# Mutating an antibody against a PTS EIIB domain

The surface this antibody covers is a patchwork of helices and loops on a PTS EIIB type-1 domain-containing protein. The helices offer small alanines among polar and charged side chains, while the loops mix acidic, basic and a few hydrophobic residues.

Target sequence: MLKALSRVFKMLTQVNPNLVQDVDTIINAIGGMENLVETGACATRLRLTLKDTSIVNQKALKAHGAHGVVIIDERHIQIIYGVKANTYSQEMEERRIKHI

Starting antibody Fv: VH: EVQLQQSGAELVKPGASVKLSCKASGYTFTISRMYWVKQRPGQGPEWIGEITPRSGLIKFNEKFKSKATLTVDKSSSTAYIQLSSLTSEDSAVYYCSSLQQDEEDGDEEEYWGQGTTLTVSS VL: DVVMTQTPKFLLVSAGDRVTITCKASQSVLGWIAWYQQKPGQSPKLLIYYNTFRATGVPDRFTGSGYGTDFTFTISAVQAEDLAVYFCQQQFNVPYTFGGGTKLEIK

Here is the predicted structure of the unmutated complex.
């Protein structure tokens, strides 16, 4: 019973995303707003420029629903979120502008 | 293999300043987050702040903003905390810690220094 | 600051017992909780990060669960070497605050 309830909870959180909470998780997992230099996305990937990619919590991103995390180099990372990627990118950019 | 070697115990008078060091070895200093924790006897740890050696990013507990200054020296792989205007409330063990992530599987590893005991006494 | 209320403060148990420690955050920290072990005379050691992930080399008898404000740390079968103080820490809102600790003693 408890495992079935946990699975139902996971399904509901995947299907019914809370944009603010989702982006809070992503920003914390990438080391905070201070680490975020540039946001972007393609069809299925969040494409970020960071000050330092070594401090990214990859396990937290995957547990949050990322299908994969690709560290390109010391400053560039791609996070595979599917169709949500553009929505996340837009919210992250709005926060980055306000943070500046 | 990975080591964080902290400076020795300090006995200082109220009103003085002290600079504690944390020398890292056995890993690439610039790929980690370095943070400091204050712990008084019989109490839980208190997070002071962190500094990212490569980028210089700092996150700081506002409680310690006028008390502590965090710096790094990349050439010596050493982190520093300077504590000013010391009082008996600053008597504690101060720990440095390094948080790292395995590049292949993302597993976290966290290494801690042995701690530096600071005693502020008249 | 997020206040972490940790209970119980003290446990005296026998080897093989199941231990449960709870932490309650004064506001949601989502899944950003860590659990530490501090043996007598030693620095803290990370056991669990981001709620449920064990740090490298940590035995699987140590587990974490919860989300939001209510978190649980469990030792499934306590061993004599587990004598320590255990702390939770939230890692979501600066400052990253610790719980008050739970002292675990083995009969």
């Amino acid at each position: 019973m408890l495992k079935a309830l946990s699975r139902v909870f996971k399904m509901l959180t995947q299907v019914n995303p809370n944009l603010v909470q989702d982006v809070d998780t992503i920003i914390n997992a990438i080391g905070g707003m201070e680490n975020l230099v540039e946001t972007g996305a393609c069809a299925t990937r969040l494409r970020l420029t960071l000050k330092d990619t070594s401090i990214v919590n990859q396990k937290a991103l995957k547990a949050h629903g990322a299908h994969g995390v690709v560290i390109i180099d010391e400053r560039h990372i791609q996070i595979i979120y599917g169709v949500k990627a553009n929505t996340y990118s837009q919210e992250m950019e709005e926060r980055r502008i306000k943070h500046i | 293999e990975v080591q964080l070697q902290q400076s020795g115990a300090e006995l200082v008078k109220p009103g003085a300043s002290v600079k504690l060091s944390c020398k890292a070895s056995g890993y690439t200093f610039t790929i980690s987050r370095m943070y400091w924790v204050k712990q008084r006897p019989g109490q839980g740890p208190e997070w002071i702040g962190e500094i990212t050696p490569r980028s210089g990013l700092i996150k700081f507990n506002e409680k310690f903003k006028s008390k502590a200054t965090l710096t790094v020296d990349k050439s010596s792989s050493t982190a520093y905390i300077q504590l000013s205007s010391l009082t008996s409330e600053d008597s504690a063990v101060y720990y440095c810690s390094s948080l790292q992530q395995d590049e292949e599987d993302g597993d976290e590893e966290e290494y801690w220094g042995q701690g530096t005991t600071l005693t502020v006494s008249s | 600051d997020v206040v972490m209320t940790q209970t119980p403060k003290f446990l005296l148990v026998s080897a093989g017992d199941r231990v449960t420690i709870t932490c309650k955050a004064s506001q949601s920290v989502l899944g950003w909780i860590a659990w530490y072990q501090q043996k007598p005379g030693q620095s803290p050691k990370l056991l669990i990060y981001y709620n449920t992930f064990r740090a490298t080399g940590v035995p699987d008898r140590f587990t974490g669960s919860g989300y939001g404000t209510d978190f649980t740390f469990t030792i499934s079968a306590v061993q004599a070497e587990d004598l320590a103080v255990y702390f939770c820490q939230q890692q979501f809102n600066v400052p990253y605050t610790f719980g008050g600790g739970t002292k675990l003693e083995i009969k």

Numbering runs sequentially along each chain. H: and L: mark the antibody's heavy and light chains, and residues without a prefix belong to the target. All structures and binding effects here are computed, not measured. Each variant is built on and compared with the baseline, the best design so far.

## L:W32Q

Would you keep L:W32Q, in CDR-L1, or drop it?

Result: Drop it; predicted binding suffers. L:Trp32 lies against Asn28, Ala29, Asn57 and Ala60. Glutamine hydrogen-bonds to the asparagines but gives up the alanines, and L:Leu30 loses touch with Gln21. The new polar contacts apparently cannot replace a broad ring.

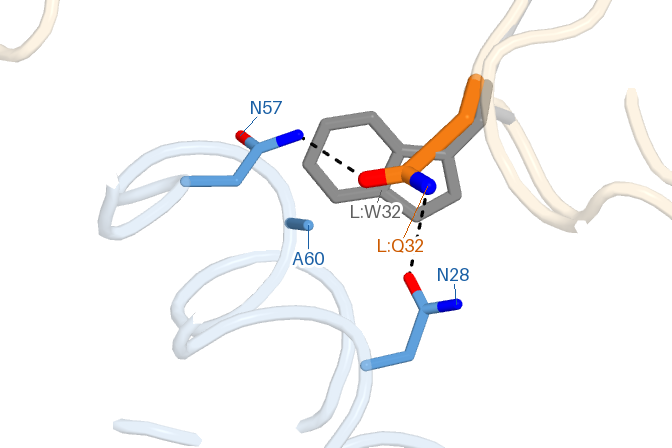
L:W32Q near Asn28, Asn57 and Ala60, with the old side chain gray, the new one orange and target residues blue. Throughout, dashed lines are the polar contacts of just the one model drawn; only those that persist from model to model count as bonds in the text.

## H:D107A/L:F92R

Would H:D107A/L:F92R, in CDR-H3 and CDR-L3, hurt the modelled grip on the target?

Result: Yes, it is predicted to weaken binding greatly. Alanine cannot keep H:Asp107's salt bridge to Lys59, and arginine replaces the ring that L:Phe92 rests on Asp24 and Asn28. No reliable complex emerges, and either mutation could be responsible.

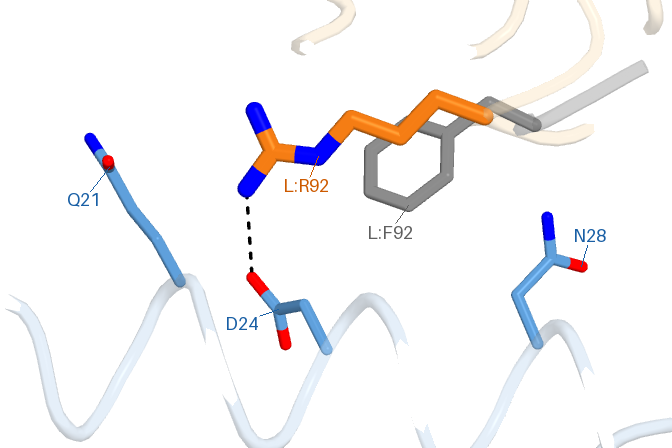
L:F92R beside Gln21, Asp24 and Asn28.

## L:Y50F/L:F92L

Is predicted binding lost with L:Y50F/L:F92L, in CDR-L2 and CDR-L3?

Result: Yes, it declines in the model. The antibody shifts position. Where L:Tyr50 touches Ala60, phenylalanine also reaches Asn28, Ala29 and Asn57, while L:Leu92 leaves Asp24 and Asn28 for Gly31. H:Arg54 loses its salt bridge to Asp52, which pairs with H:Lys59 instead. Even conservative swaps can rearrange an interface.

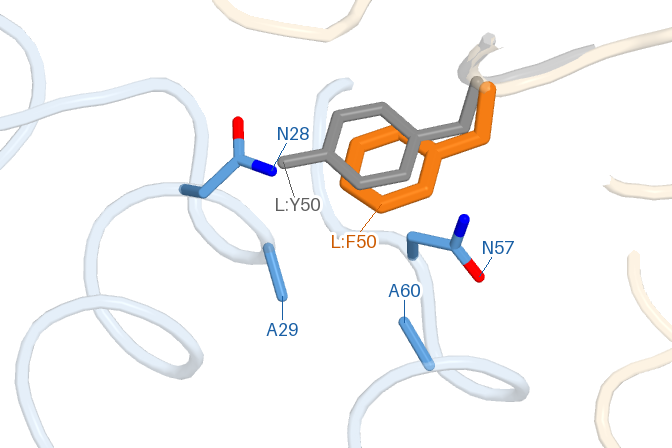
L:Y50F with Asn28, Ala29, Asn57 and Ala60, the old binder overlaid on the new pose.

## L:L30F/L:Y96W

Does L:L30F/L:Y96W, in CDR-L1 and CDR-L3, make this a weaker binder in the model?

Result: Yes, it is predicted to be weaker. Phenylalanine sits against Gln21 as L:Leu30 does. L:Tyr96 only grazes Asn28, and tryptophan finds no consistent partner. The added bulk buys nothing visible, though the contacts do not explain the decline.

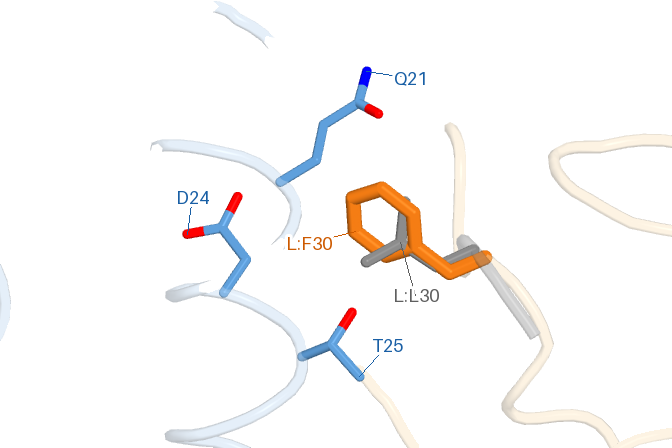
L:L30F beside Gln21, Asp24 and Thr25.

## H:D105Y

Would you expect H:D105Y, in CDR-H3, to help the antibody engage the target?

Result: No, it is predicted to hinder engagement severely. H:Asp105 merely brushes Lys59, yet with tyrosine the model cannot settle on a complex. So faint a contact explains little; the acidic loop may need the charge, or may not accommodate a ring.

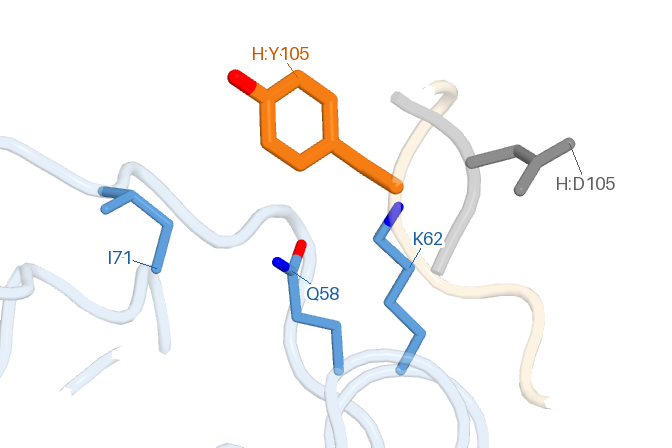
H:D105Y with Gln58, Lys62 and Ile71.

## L:L30A

Would you keep L:L30A, in CDR-L1, or drop it?

Result: Drop it; computed binding suffers badly. L:Leu30 leans on Gln21, whereas alanine just skims Thr25. A methyl group is probably too short to reach the glutamine.

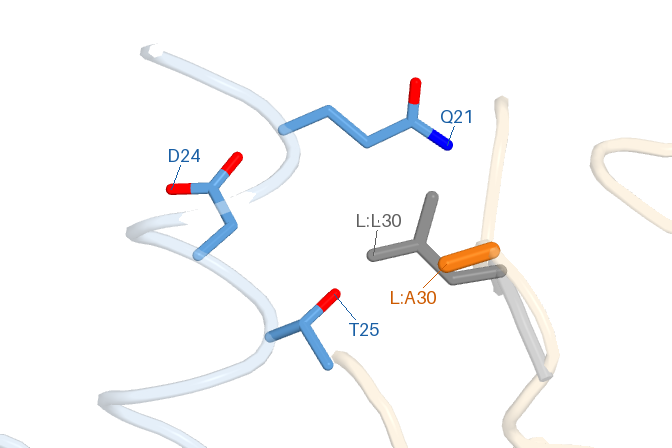
L:L30A beside Gln21, Asp24 and Thr25.

## L:F53D

Would L:F53D, in CDR-L2, hurt the modelled grip?

Result: Yes, predicted binding weakens sharply. L:Phe53 covers Lys59 and Ala63. An acid near a lysine sounds attractive, but this variant yields no trustworthy pose. The site likely favors a nonpolar partner for the lysine's hydrocarbon stem and the alanine's methyl.

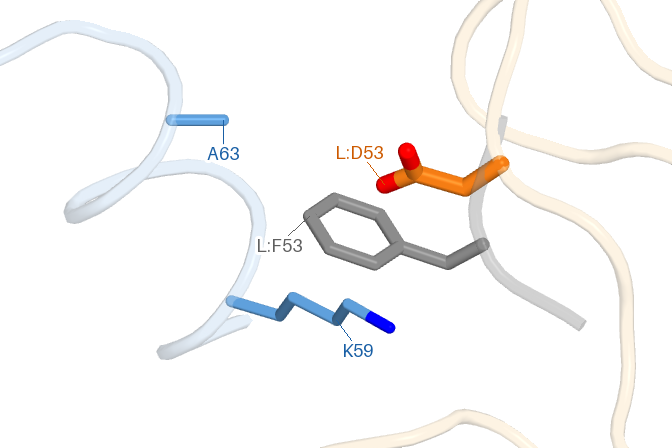
L:F53D next to Lys59 and Ala63.

## L:L30T

Is predicted binding lost with L:L30T, in CDR-L1?

Result: Yes, it falls steeply in the model. With threonine replacing the leucine that meets Gln21, the antibody's placement becomes uncertain. Shorter and more polar, threonine may be unable to supply the same packing.

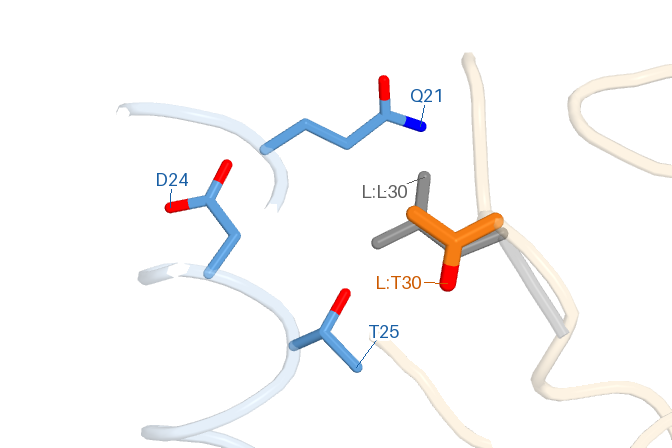
L:L30T beside Gln21, Asp24 and Thr25.

## H:L57R

Does H:L57R, in CDR-H2, make this a weaker binder in the model?

Result: Yes, it is predicted to be much weaker. H:Leu57 nestles against Glu34, Asn35 and Lys51. Arginine could in principle pair with Glu34, but no dependable complex forms. Its length, or its charge near Lys51, may be the obstacle.

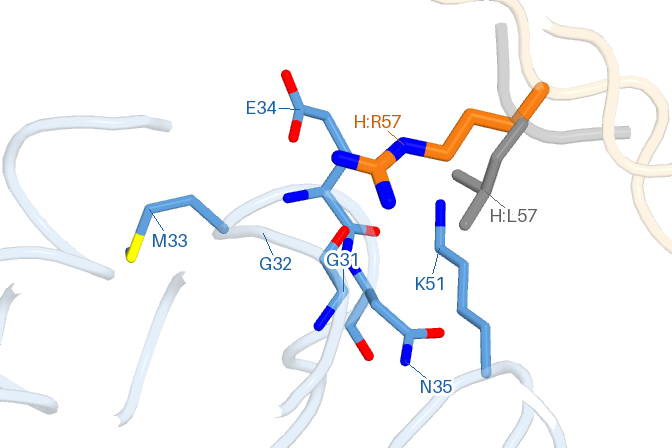
H:L57R overlaid on the earlier pose, near Gly31, Glu34, Asn35 and Lys51.

## H:R54H/H:Q101N

Would you expect H:R54H/H:Q101N, in CDR-H2 and CDR-H3, to help engagement?

Result: No, the model expects a major setback. In the baseline, H:Arg54 forms salt bridges with Asp52 and Glu74 and hydrogen-bonds to Ser54, while H:Gln101 bonds to the backbone of Val56 and Gln58. Both replacements are shorter, and histidine is mostly uncharged. The pose becomes unreliable, and the blame cannot be divided.

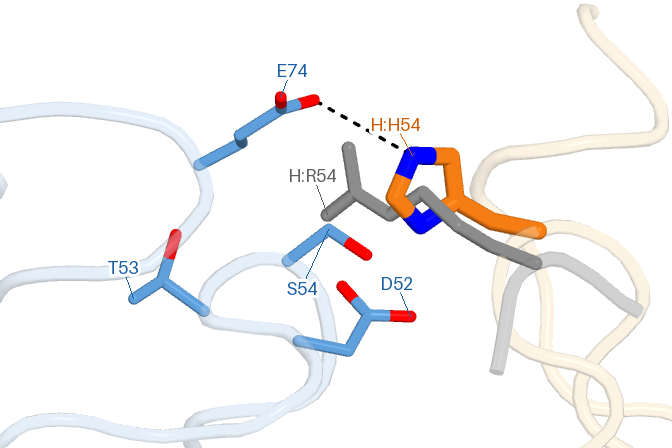
H:R54H with Asp52, Ser54 and Glu74.

## H:R54K

Would you keep H:R54K, in CDR-H2, or drop it?

Result: Drop it; predicted binding goes down. Lysine keeps the salt bridge to Glu74 and still touches Asp52, but loses the Asp52 salt bridge and the Ser54 hydrogen bond. L:Trp32 picks up Thr25 elsewhere. Charge alone seems insufficient, probably because arginine's wide guanidinium group spans the acids better.

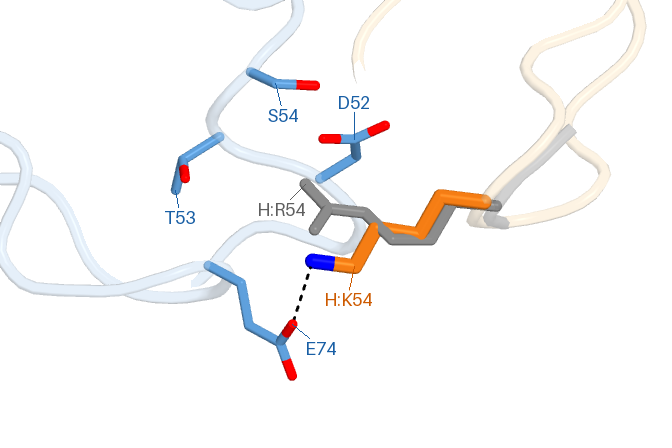
H:R54K with Asp52, Ser54 and Glu74.

## H:R54L/H:D107I

Would H:R54L/H:D107I, in CDR-H2 and CDR-H3, hurt the modelled grip?

Result: Yes, a large loss of binding is predicted. Hydrophobic side chains can neither pair with Asp52 and Glu74, as H:Arg54 does, nor with Lys59, as H:Asp107 does. No convincing pose remains. Lost charge pairing is a plausible cause, though neither mutation is isolated.

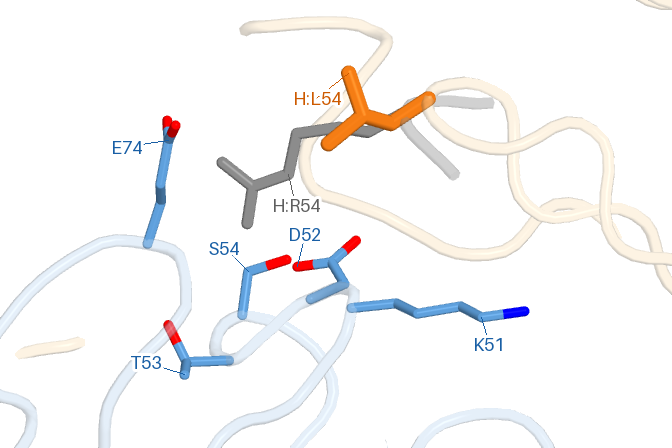
H:R54L overlaid on the earlier pose, near Lys51, Asp52, Ser54 and Glu74.

## L:Y50N

Is predicted binding lost with L:Y50N, in CDR-L2?

Result: Yes, it drops heavily in the model. L:Tyr50 rests on Ala60, and with asparagine the complex is poorly defined. A small amide presumably cannot cover that part of the helix as a ring does.

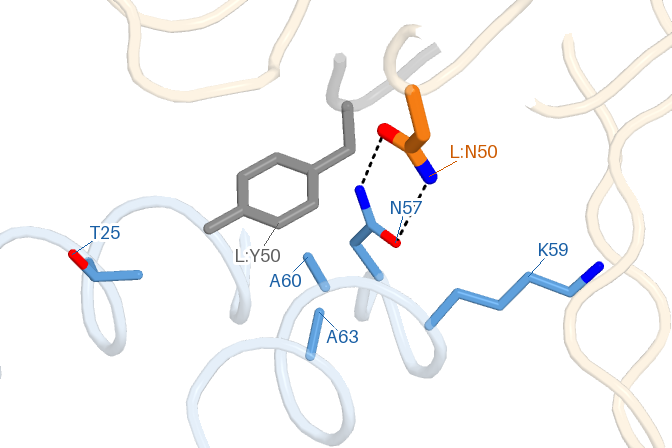
L:Y50N among Thr25, Asn57, Lys59, Ala60 and Ala63.

## H:I31K/L:T52N

Does H:I31K/L:T52N, in CDR-H1 and CDR-L2, make this a weaker binder in the model?

Result: No, it is predicted to be stronger. H:Ile31 hardly reaches Ser54, while the longer lysine settles against it, although H:Arg54 loses its hydrogen bond to that serine. Neither L:Thr52 nor L:Asn52 touches the target consistently. Lysine makes the visible new contact, but the credit stays with the pair, which enters the baseline.

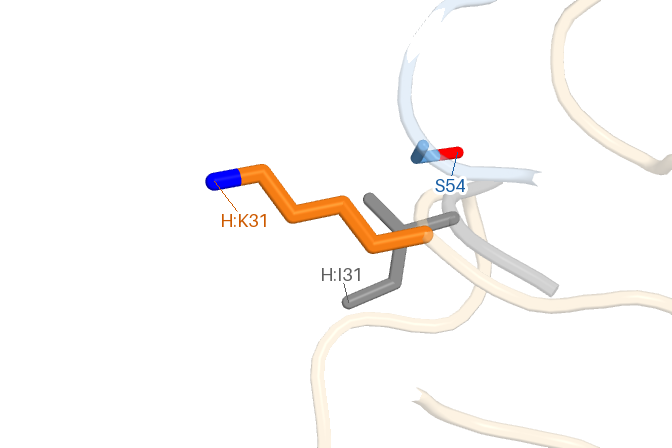
H:I31K beside Ser54.

## H:T52R

Would you expect H:T52R, in CDR-H2, to help engagement?

Result: Yes, the model says it should help. H:Thr52 touches Asp52; arginine instead reaches Gly31, lying against it and taking over from H:Lys59 in hydrogen-bonding to its backbone. H:Leu57 lets go of Asn35, and H:Gln101 trades its Val56 backbone bond for packing on Ile55 and Val56. Glycine leaves the backbone accessible, which likely suits a long hydrogen-bond donor. H:T52R joins the baseline.

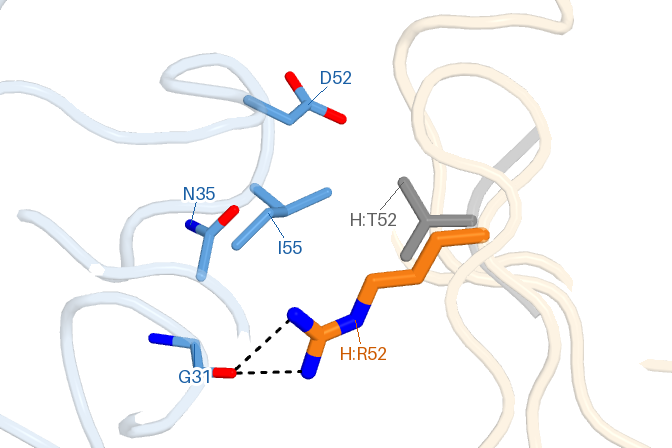
H:T52R with Gly31, Asn35, Asp52 and Ile55.

## L:L30F

Would you keep L:L30F alone, in CDR-L1 of the updated baseline, or drop it?

Result: Drop it; predicted binding deteriorates markedly. Phenylalanine maintains leucine's Gln21 contact in the earlier L:L30F/L:Y96W variant, but here gives no credible pose. Hydrophobicity alone seems inadequate, and the rigid ring may fit poorly.

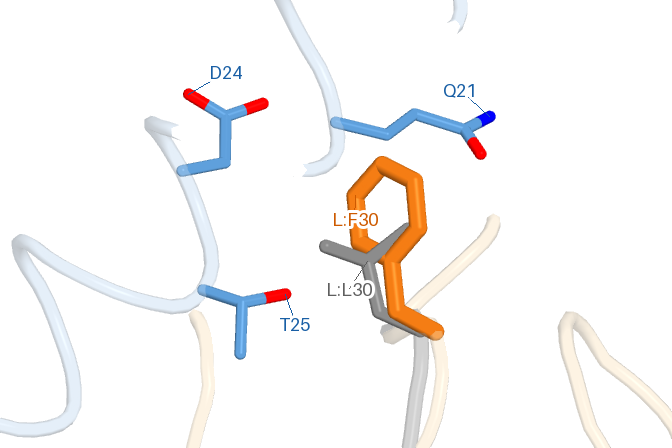
L:L30F overlaid on the earlier pose, beside Gln21, Asp24 and Thr25.

## L:L30N

Would L:L30N, in CDR-L1, hurt the modelled grip?

Result: Yes, binding is expected to weaken a great deal. Asparagine resembles leucine in outline but is polar, and the model no longer places the antibody with any certainty. Taken with alanine, threonine and phenylalanine, this suggests the spot by Gln21 needs both leucine's shape and its nonpolar surface.

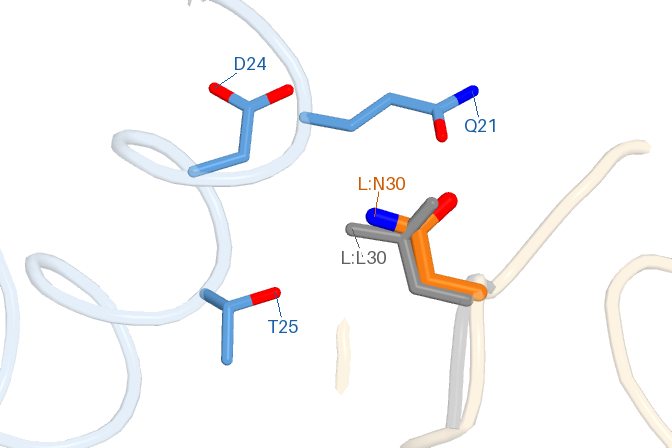
L:L30N overlaid on the earlier pose, beside Gln21, Asp24 and Thr25.

## L:F53L

Is predicted binding lost with L:F53L, in CDR-L2?

Result: No, the model shows a gain. Leucine covers Lys59 and Ala63 just as phenylalanine does, while L:Tyr50 adds contact with Thr25 and H:Glu108 hydrogen-bonds to Asn57. Given the aspartate result, this position appears to need hydrophobicity but no ring, and the smaller side chain may let its neighbors settle closer. L:F53L enters the baseline.

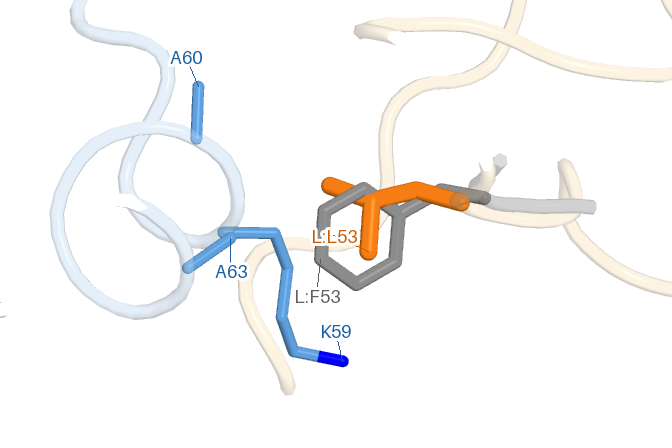
L:F53L next to Lys59, Ala60 and Ala63.

## The resulting design

The best design overall carries H:I31K/H:T52R/L:T52N/L:F53L. Its predicted binding is far better than that of the starting antibody, and its interface is modelled with confidence.

Final sequence: VH: EVQLQQSGAELVKPGASVKLSCKASGYTFTKSRMYWVKQRPGQGPEWIGEIRPRSGLIKFNEKFKSKATLTVDKSSSTAYIQLSSLTSEDSAVYYCSSLQQDEEDGDEEEYWGQGTTLTVSS VL: DVVMTQTPKFLLVSAGDRVTITCKASQSVLGWIAWYQQKPGQSPKLLIYYNNLRATGVPDRFTGSGYGTDFTFTISAVQAEDLAVYFCQQQFNVPYTFGGGTKLEIK

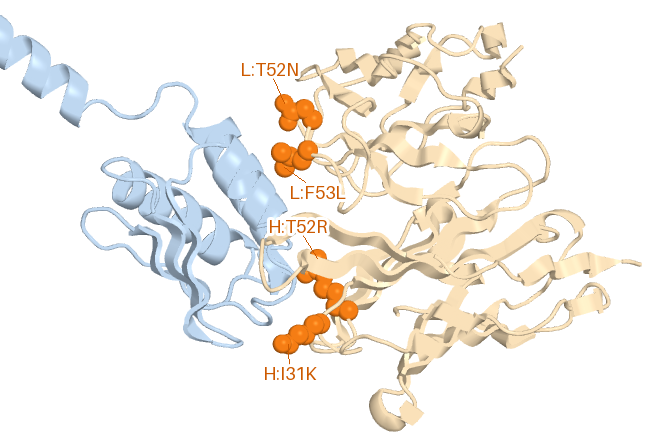
The whole final complex, with the target pale blue, the binder pale orange and the mutated side chains as orange spheres.

## What this target wants

On the light chain, the predictions favor nonpolar cover for the helices: L:Trp32 over Thr25, Asn28, Ala29 and Ala60, L:Tyr50 over Thr25, Ala60 and Ala63, L:Leu30 at Gln21, and L:Leu53 on Lys59 and Ala63. L:Phe92 meets Asp24 and Asn28, though it is never changed alone.

On the heavy chain, they favor long, basic side chains facing the acidic residues. In the final model, H:Arg54 bridges Asp52 and Glu74, while H:Arg52 bonds to Gly31 and joins H:Lys59 in pairing with Glu34. H:Leu57 packs beside that glutamate, and H:Lys31, H:Arg33 and H:Gln101 line the loop from Ser54 to Val56. CDR-H3 supplies acids, with H:Asp107 at Lys59 and H:Glu108 at Asn57.

The predictions disfavor polar replacements for the light chain's packing residues, every tested substitute for L:Leu30, lysine in place of H:Arg54, and tyrosine in place of H:Asp105. They also warn against adding a charge just because its opposite is nearby, as H:L57R and L:F53D illustrate.